The starting design was a 73-residue minibinder set against a Zn-ribbon domain-containing OB-fold protein from Actinomycetes.

Target sequence: MSAISDEEVLARFPRTAIDHDNKHYYKGLLERKLLVNRCRACGSWRQPPRPICSDCWSTDIEPVEVSGRAVIHLLIFLHQGPPAPGVDYSTPYPVAVVELEEQEGLRFSTTIVNADPQTLRIGLPVTLTWLERDGNPFPAFSPASPASPASPASV

Starting binder sequence: GSQFFPDFFAGFFAGGILDFFQQPDFSPEEVREFARYFKDPLRYDENFREFFLEILRMQGNPELLRIYDEVIN

Binder helices 1 and 3 lay across the target's strands. From helix 1, Leu18 rested against target Thr110, Thr111 and Phe138, while Gln22 hydrogen-bonded to target Tyr25 and the Ser109 backbone. From helix 3, Phe51 covered target Ile76, Val95, Ala96 and Val97, and Glu54 formed a salt bridge with target Arg107.

All structures and binding outcomes here were predicted, and none was measured. Each variant was made from the best design up to that point, called the parent sequence.

## Variant 1

The Gly11Asp, Phe51Arg and Glu54Asp variant was predicted to bind far less avidly than the parent sequence. It could not be placed reliably on the target. Arginine brought a charge to the hydrophobic patch under binder Phe51, and the shorter aspartate may have fallen short of target Arg107. Either could explain the loss.

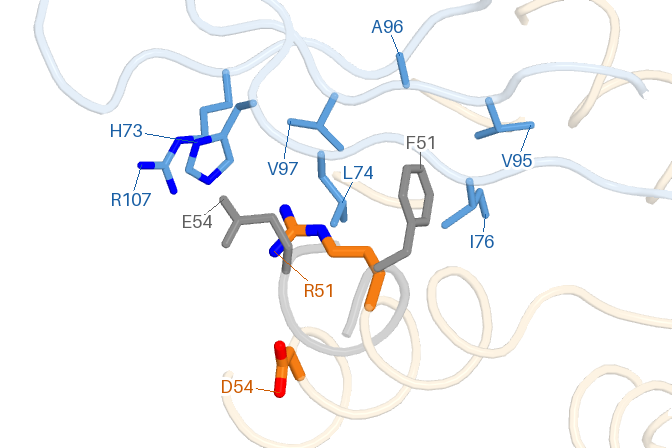
Phe51Arg and Glu54Asp, with old side chains gray and new ones orange, beside target residues in blue, including Ile76, Val97 and Arg107. Throughout, dashed lines are the polar contacts of just the one model drawn; the text counts only contacts that most of the models share.

## Variant 2

The binder was altered by Glu54Lys and Ile55Leu, and its predicted grip loosened greatly. No dependable pose emerged. Binder Ile55 had only grazed the target, so the likelier cause was the charge reversal at position 54, where lysine would repel target Arg107.

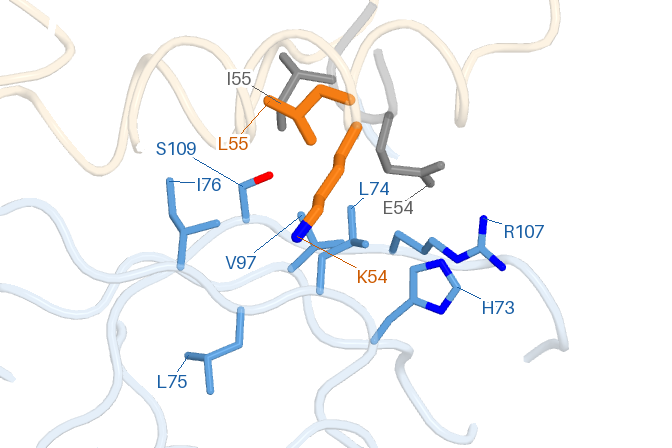
Glu54Lys and Ile55Leu near target Leu74, Val97, Arg107 and Ser109.

## Variant 3

Gln3Lys with Met58Gly appeared to impair modelled binding. Binder position 3 had little contact to lose. Gly58 kept the backbone hydrogen bond to target Arg46 but lacked the side chain that had lain against target Arg107, suggesting that methionine's bulk was useful.

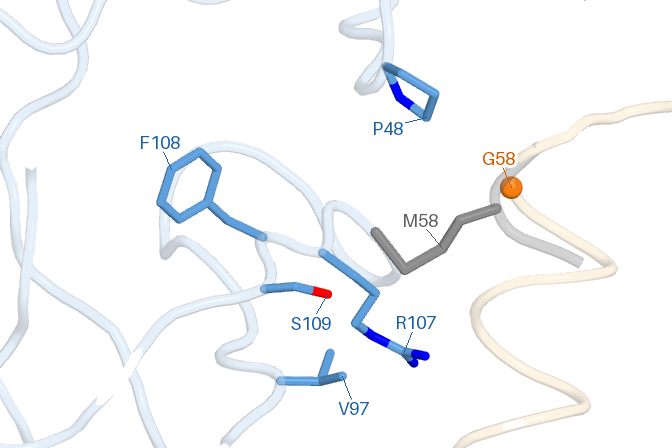
Met58Gly near target Pro48, Val97 and Arg107.

## Variant 4

The Leu18Lys and Gln23Lys variant was expected to bind much less avidly than the parent sequence. Its placement was uncertain. Binder Gln23 had been peripheral, whereas Leu18 had nestled against target Thr110, Thr111 and Phe138, where burying a charge was probably costly.

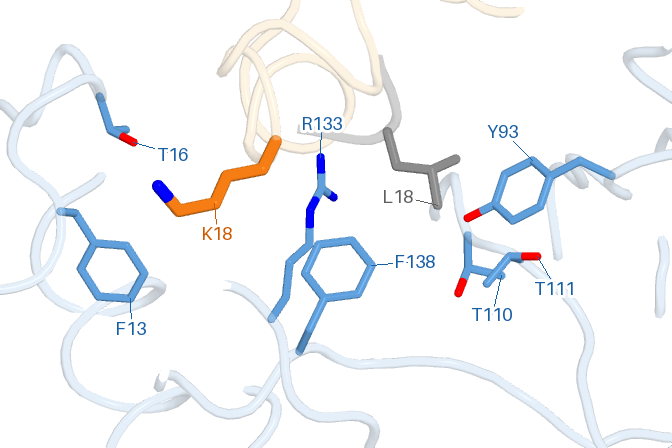
Leu18Lys, laid onto the earlier pose, near target Thr110, Thr111 and Phe138.

## Variant 5

Gly15Glu and Gln22Asn were introduced, and the predicted grip tightened. Glu15 reached target Arg133 and Phe138, where glycine had made no lasting contact, although it also approached the like-charged target Asp134. The shorter Asn22 lost the bond to target Tyr25 but kept those to Gln47 and Ser109. Added surface or a neater amide fit may have helped, and both changes entered the parent sequence.

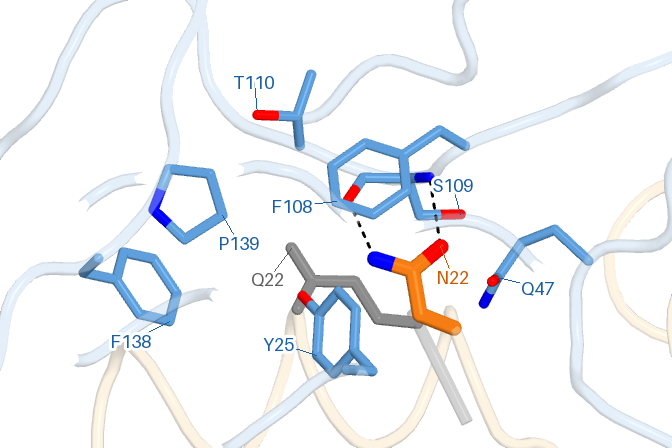
Gln22Asn near target Tyr25, Gln47, Phe108 and Ser109.

## Variant 6

Phe13Gln with Leu18Lys appeared to impair predicted binding severely. No reliable complex was found. Binder Phe13 had merely brushed target Ala84, while Leu18 had touched target Val95, Thr110, Thr111 and Phe138. Lysine at 18 had now fared badly alongside different changes, which pointed to a need for a nonpolar side chain.

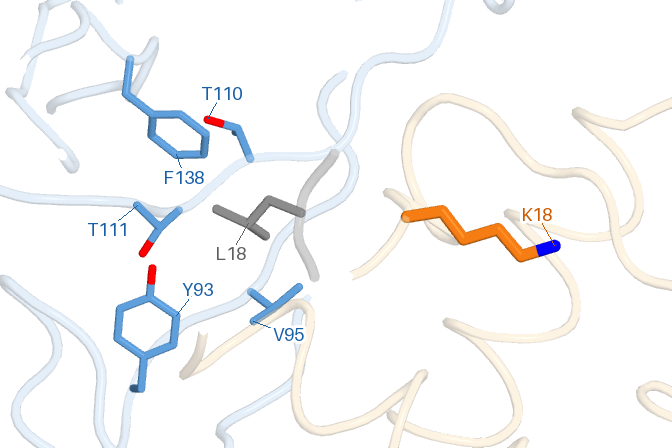
Leu18Lys, superimposed on the earlier pose, near target Val95, Thr110 and Phe138.

## Variant 7

The Asp19Phe, Gln23Trp and Asn47Trp variant was predicted to bind far less avidly than the parent sequence. Binder Asp19 had hydrogen-bonded to target Tyr26, and Gln23 had lain against target Tyr26 and Pro49. Large rings may have crowded this area, but there was no trustworthy pose to confirm it.

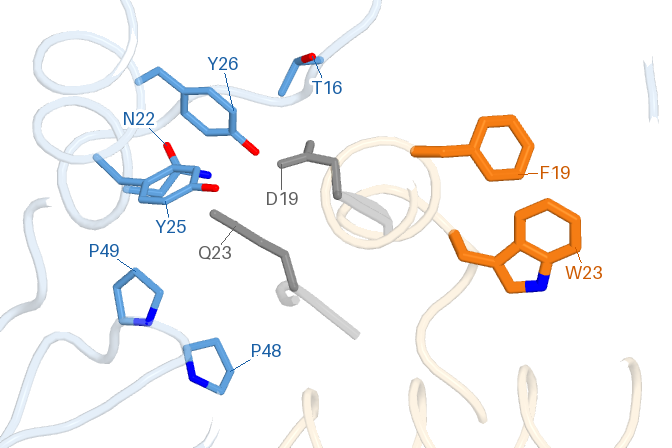
Gln23Trp and Asp19Phe, laid onto the earlier pose, near target Tyr25, Tyr26 and Pro49.

## Variant 8

The binder received Asn22Trp and Gly60Glu, and its computed grip loosened sharply. Trp22 met target Pro49 but gave up asparagine's hydrogen bonds to target Gln47 and Ser109. The binder shifted, and its Leu18 lost target Val95 and Thr110. Tryptophan was probably too large, and a new salt bridge from Glu60 to target Arg46 did not compensate.

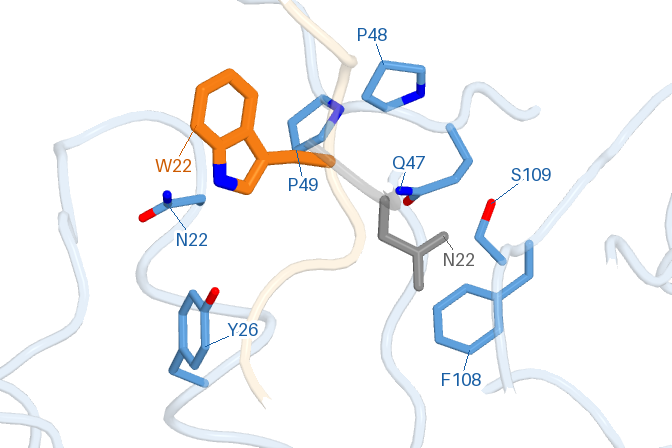
Asn22Trp near target Gln47, Pro49, Phe108 and Ser109.

## Variant 9

Gln3Asp, Glu15Gly and Asn22Gln together appeared to weaken modelled binding. Restoring glycine at 15 removed its contacts with target Arg133 and Phe138. In a shifted pose, binder Gln22 lay against target Tyr25 and Tyr26 without bonding to Ser109. This supported the value of the binder's Glu15 and Asn22 as a pair, without separating them.

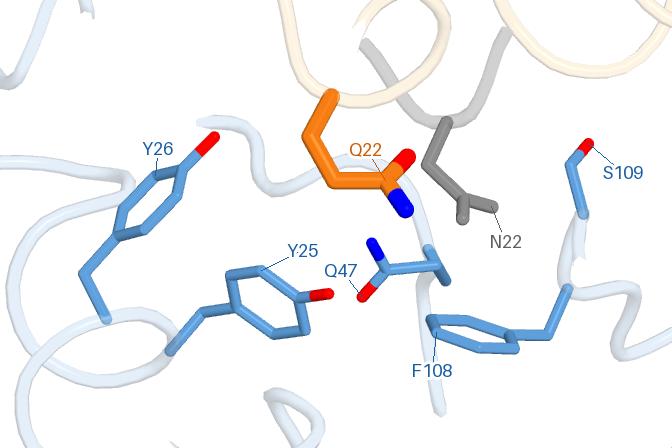
Asn22Gln near target Tyr25, Tyr26 and Ser109.

## Variant 10

The Phe4Asn, Phe48Ala and Met58Ile variant was expected to bind far less avidly than the parent sequence. Ala48 scarcely reached target Ile76, which phenylalanine had covered. The branched Ile58 lost the backbone bond to target Arg46 and the close fit against Pro48 and Arg107. The binder moved and its Glu54 salt bridge broke, perhaps because helix 3 was less well supported.

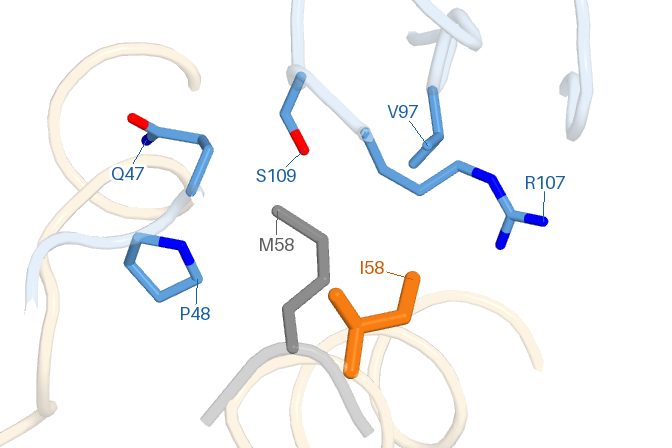
Met58Ile near target Pro48, Val97 and Arg107.

## Variant 11

The binder was altered by Ala14Pro and Asp25Arg, and its modelled grip tightened. Alanine had touched target Val87, and proline extended the contact to Ala84 and Tyr93. Its rigid ring may also have steadied the start of helix 1. Arg25 only skimmed target Ala17 here, though it may have contributed. Both changes were carried forward.

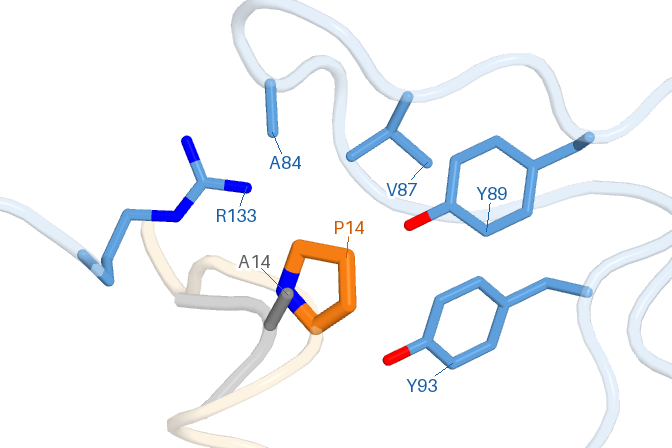
Ala14Pro near target Ala84, Val87 and Tyr93.

## Variant 12

Asp19Met with Asn22His appeared to impair predicted binding greatly. Met19 could not keep aspartate's hydrogen bond to target Tyr26. His22 held the backbone bond to target Gln47 but left Phe108 and Ser109 for Tyr25. Both binder positions seemed to suit short polar side chains.

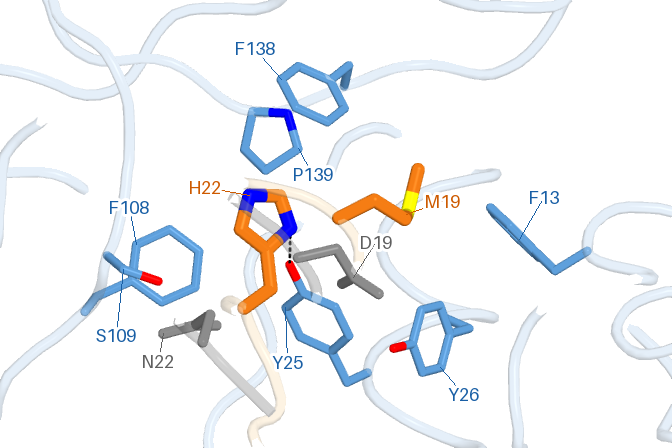
Asn22His and Asp19Met near target Tyr25, Tyr26, Phe108 and Ser109.

## Variant 13

The Phe13Asp, Phe20Tyr and Asn47Ser variant was predicted to bind more avidly than the parent sequence. Asp13 formed a salt bridge with target Arg133, which phenylalanine had only brushed. Tyr20 made no lasting contact and Ser47 remained marginal, so the charge pair was the most plausible cause, though it was not tested alone. All three changes joined the parent sequence.

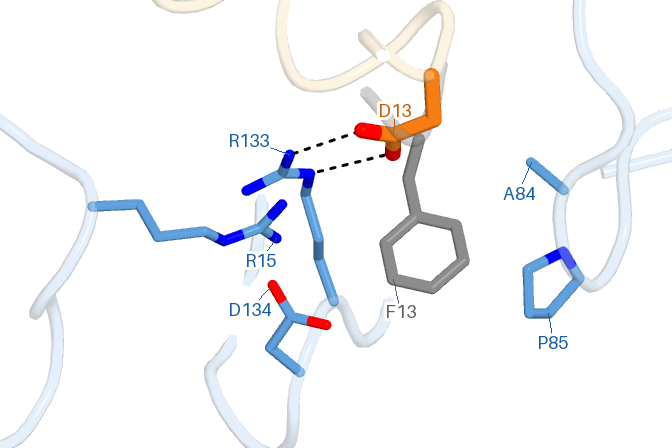
Phe13Asp near target Ala84, Arg133 and Asp134.

## Variant 14

Pro6Ala and Asp7Gln were introduced, and the predicted grip stayed about as it was. Neither original loop residue had engaged the target steadily. Ala6 now touched target Gly81, but binder Phe4 lost target Gln80, so gains and losses may have cancelled. The changes were not kept.

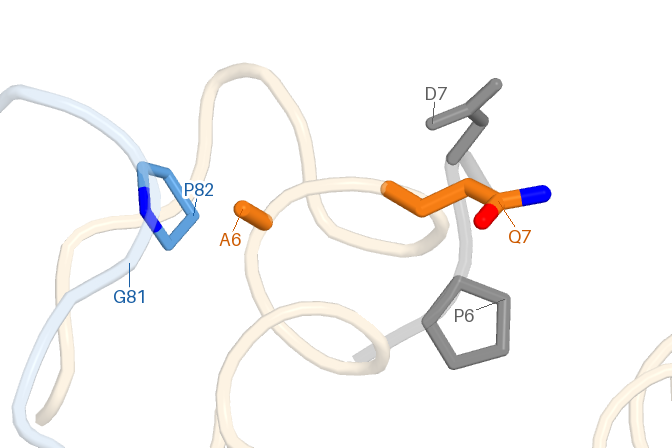
Pro6Ala and Asp7Gln near target Gly81 and Pro82, with the old binder laid onto the new pose.

## Variant 15

Gly11Asn, Pro24Asn and Pro41Asn appeared to impair computed binding. Binder Pro24 had sat against target Pro48 and Pro49, whereas asparagine only grazed target Ala17. Since binder positions 11 and 41 made little or no contact, losing this nonpolar fit between rings was the likeliest cost.

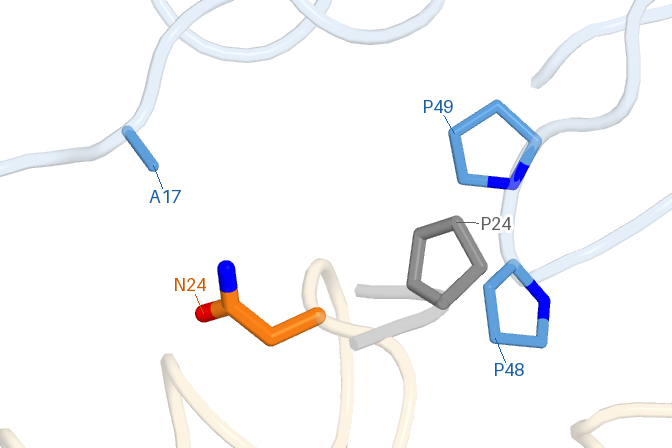
Pro24Asn near target Ala17, Pro48 and Pro49.

## Variant 16

The Ser2Asn, Phe21Leu and Glu54Gln variant was expected to bind much less avidly than the parent sequence. The pose shifted, with Asn2 leaving target His79 while Leu21 still met target Ser109. Gln54 retained target Leu74 but lost His73, Val97 and the Arg107 salt bridge. Glutamine is close to glutamate in size, which suggested that the charge mattered.

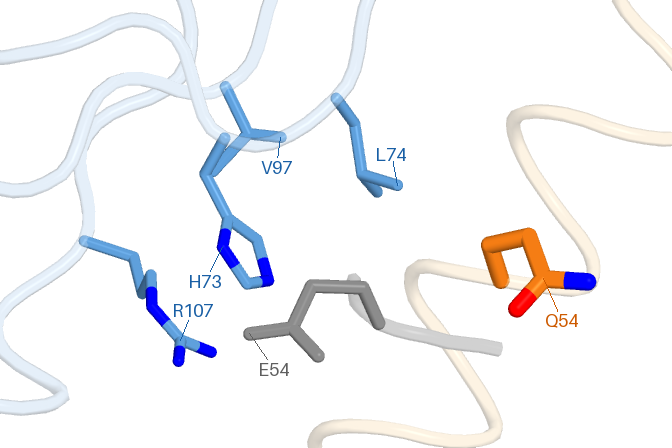
Glu54Gln near target His73, Leu74, Val97 and Arg107.

## Variant 17

The binder received Ser47Arg and Gln59Glu, and its modelled grip was essentially unchanged. Binder position 47 stayed at the fringe near target Ile76. Position 59 bonded to target Arg46 through the backbone before and after, which probably explained its tolerance. The parent sequence was retained.

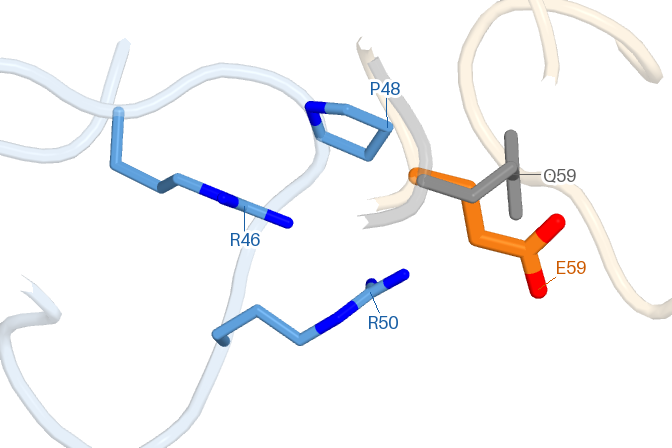
Gln59Glu near target Arg46, Pro48 and Arg50.

## The final design and the target's preferences

The best design was variant 13, predicted to bind far better than the start. It carried Phe13Asp, Ala14Pro, Gly15Glu, Phe20Tyr, Gln22Asn, Asp25Arg and Asn47Ser.

Final binder sequence: GSQFFPDFFAGFDPEGILDYFNQPRFSPEEVREFARYFKDPLRYDESFREFFLEILRMQGNPELLRIYDEVIN

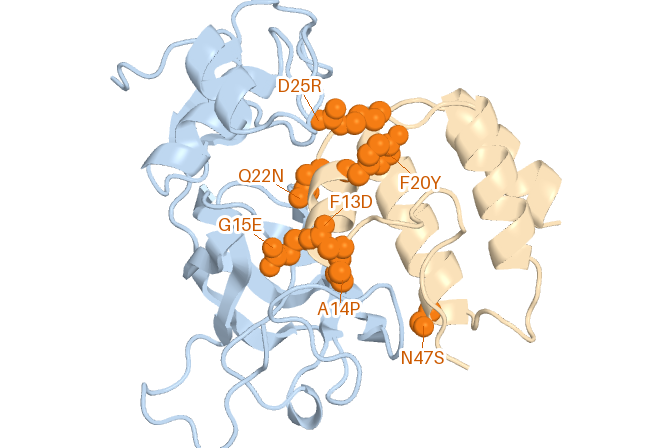
The whole final complex, with the target pale blue, the binder pale orange and side chains that differ from the start as orange spheres.

The predictions favored a nonpolar core over the target's strands: binder Leu18 against target Thr110 and Phe138, binder Phe48 and Phe51 over the patch around target Ile76, and a flexible Met58 beside target Arg107. At the edges, binder Pro14 fitted against target Val87 and Tyr93, and binder Pro24 against target Pro48 and Pro49.

Around that core, they favored acidic binder residues facing target arginines, with Glu54 at Arg107 and Asp13 and Glu15 at Arg133. Short polar side chains supplied hydrogen bonds, from binder Asn22 to the target's Ser109 backbone and from binder Asp19 to target Tyr26. In the final model, binder Arg25 also bonded to target Tyr26 and the Ala17 backbone. Binder positions 6, 7, 47 and 59 tolerated some substitution.

Because changes always came in groups, each preference remained an inference. On that footing, the predictions argued against charge at binder positions 18 and 51, bulky residues at 19 and 22, trimming the side chains at 48 and 58, and shortening, neutralizing or reversing the charged side chain at 54.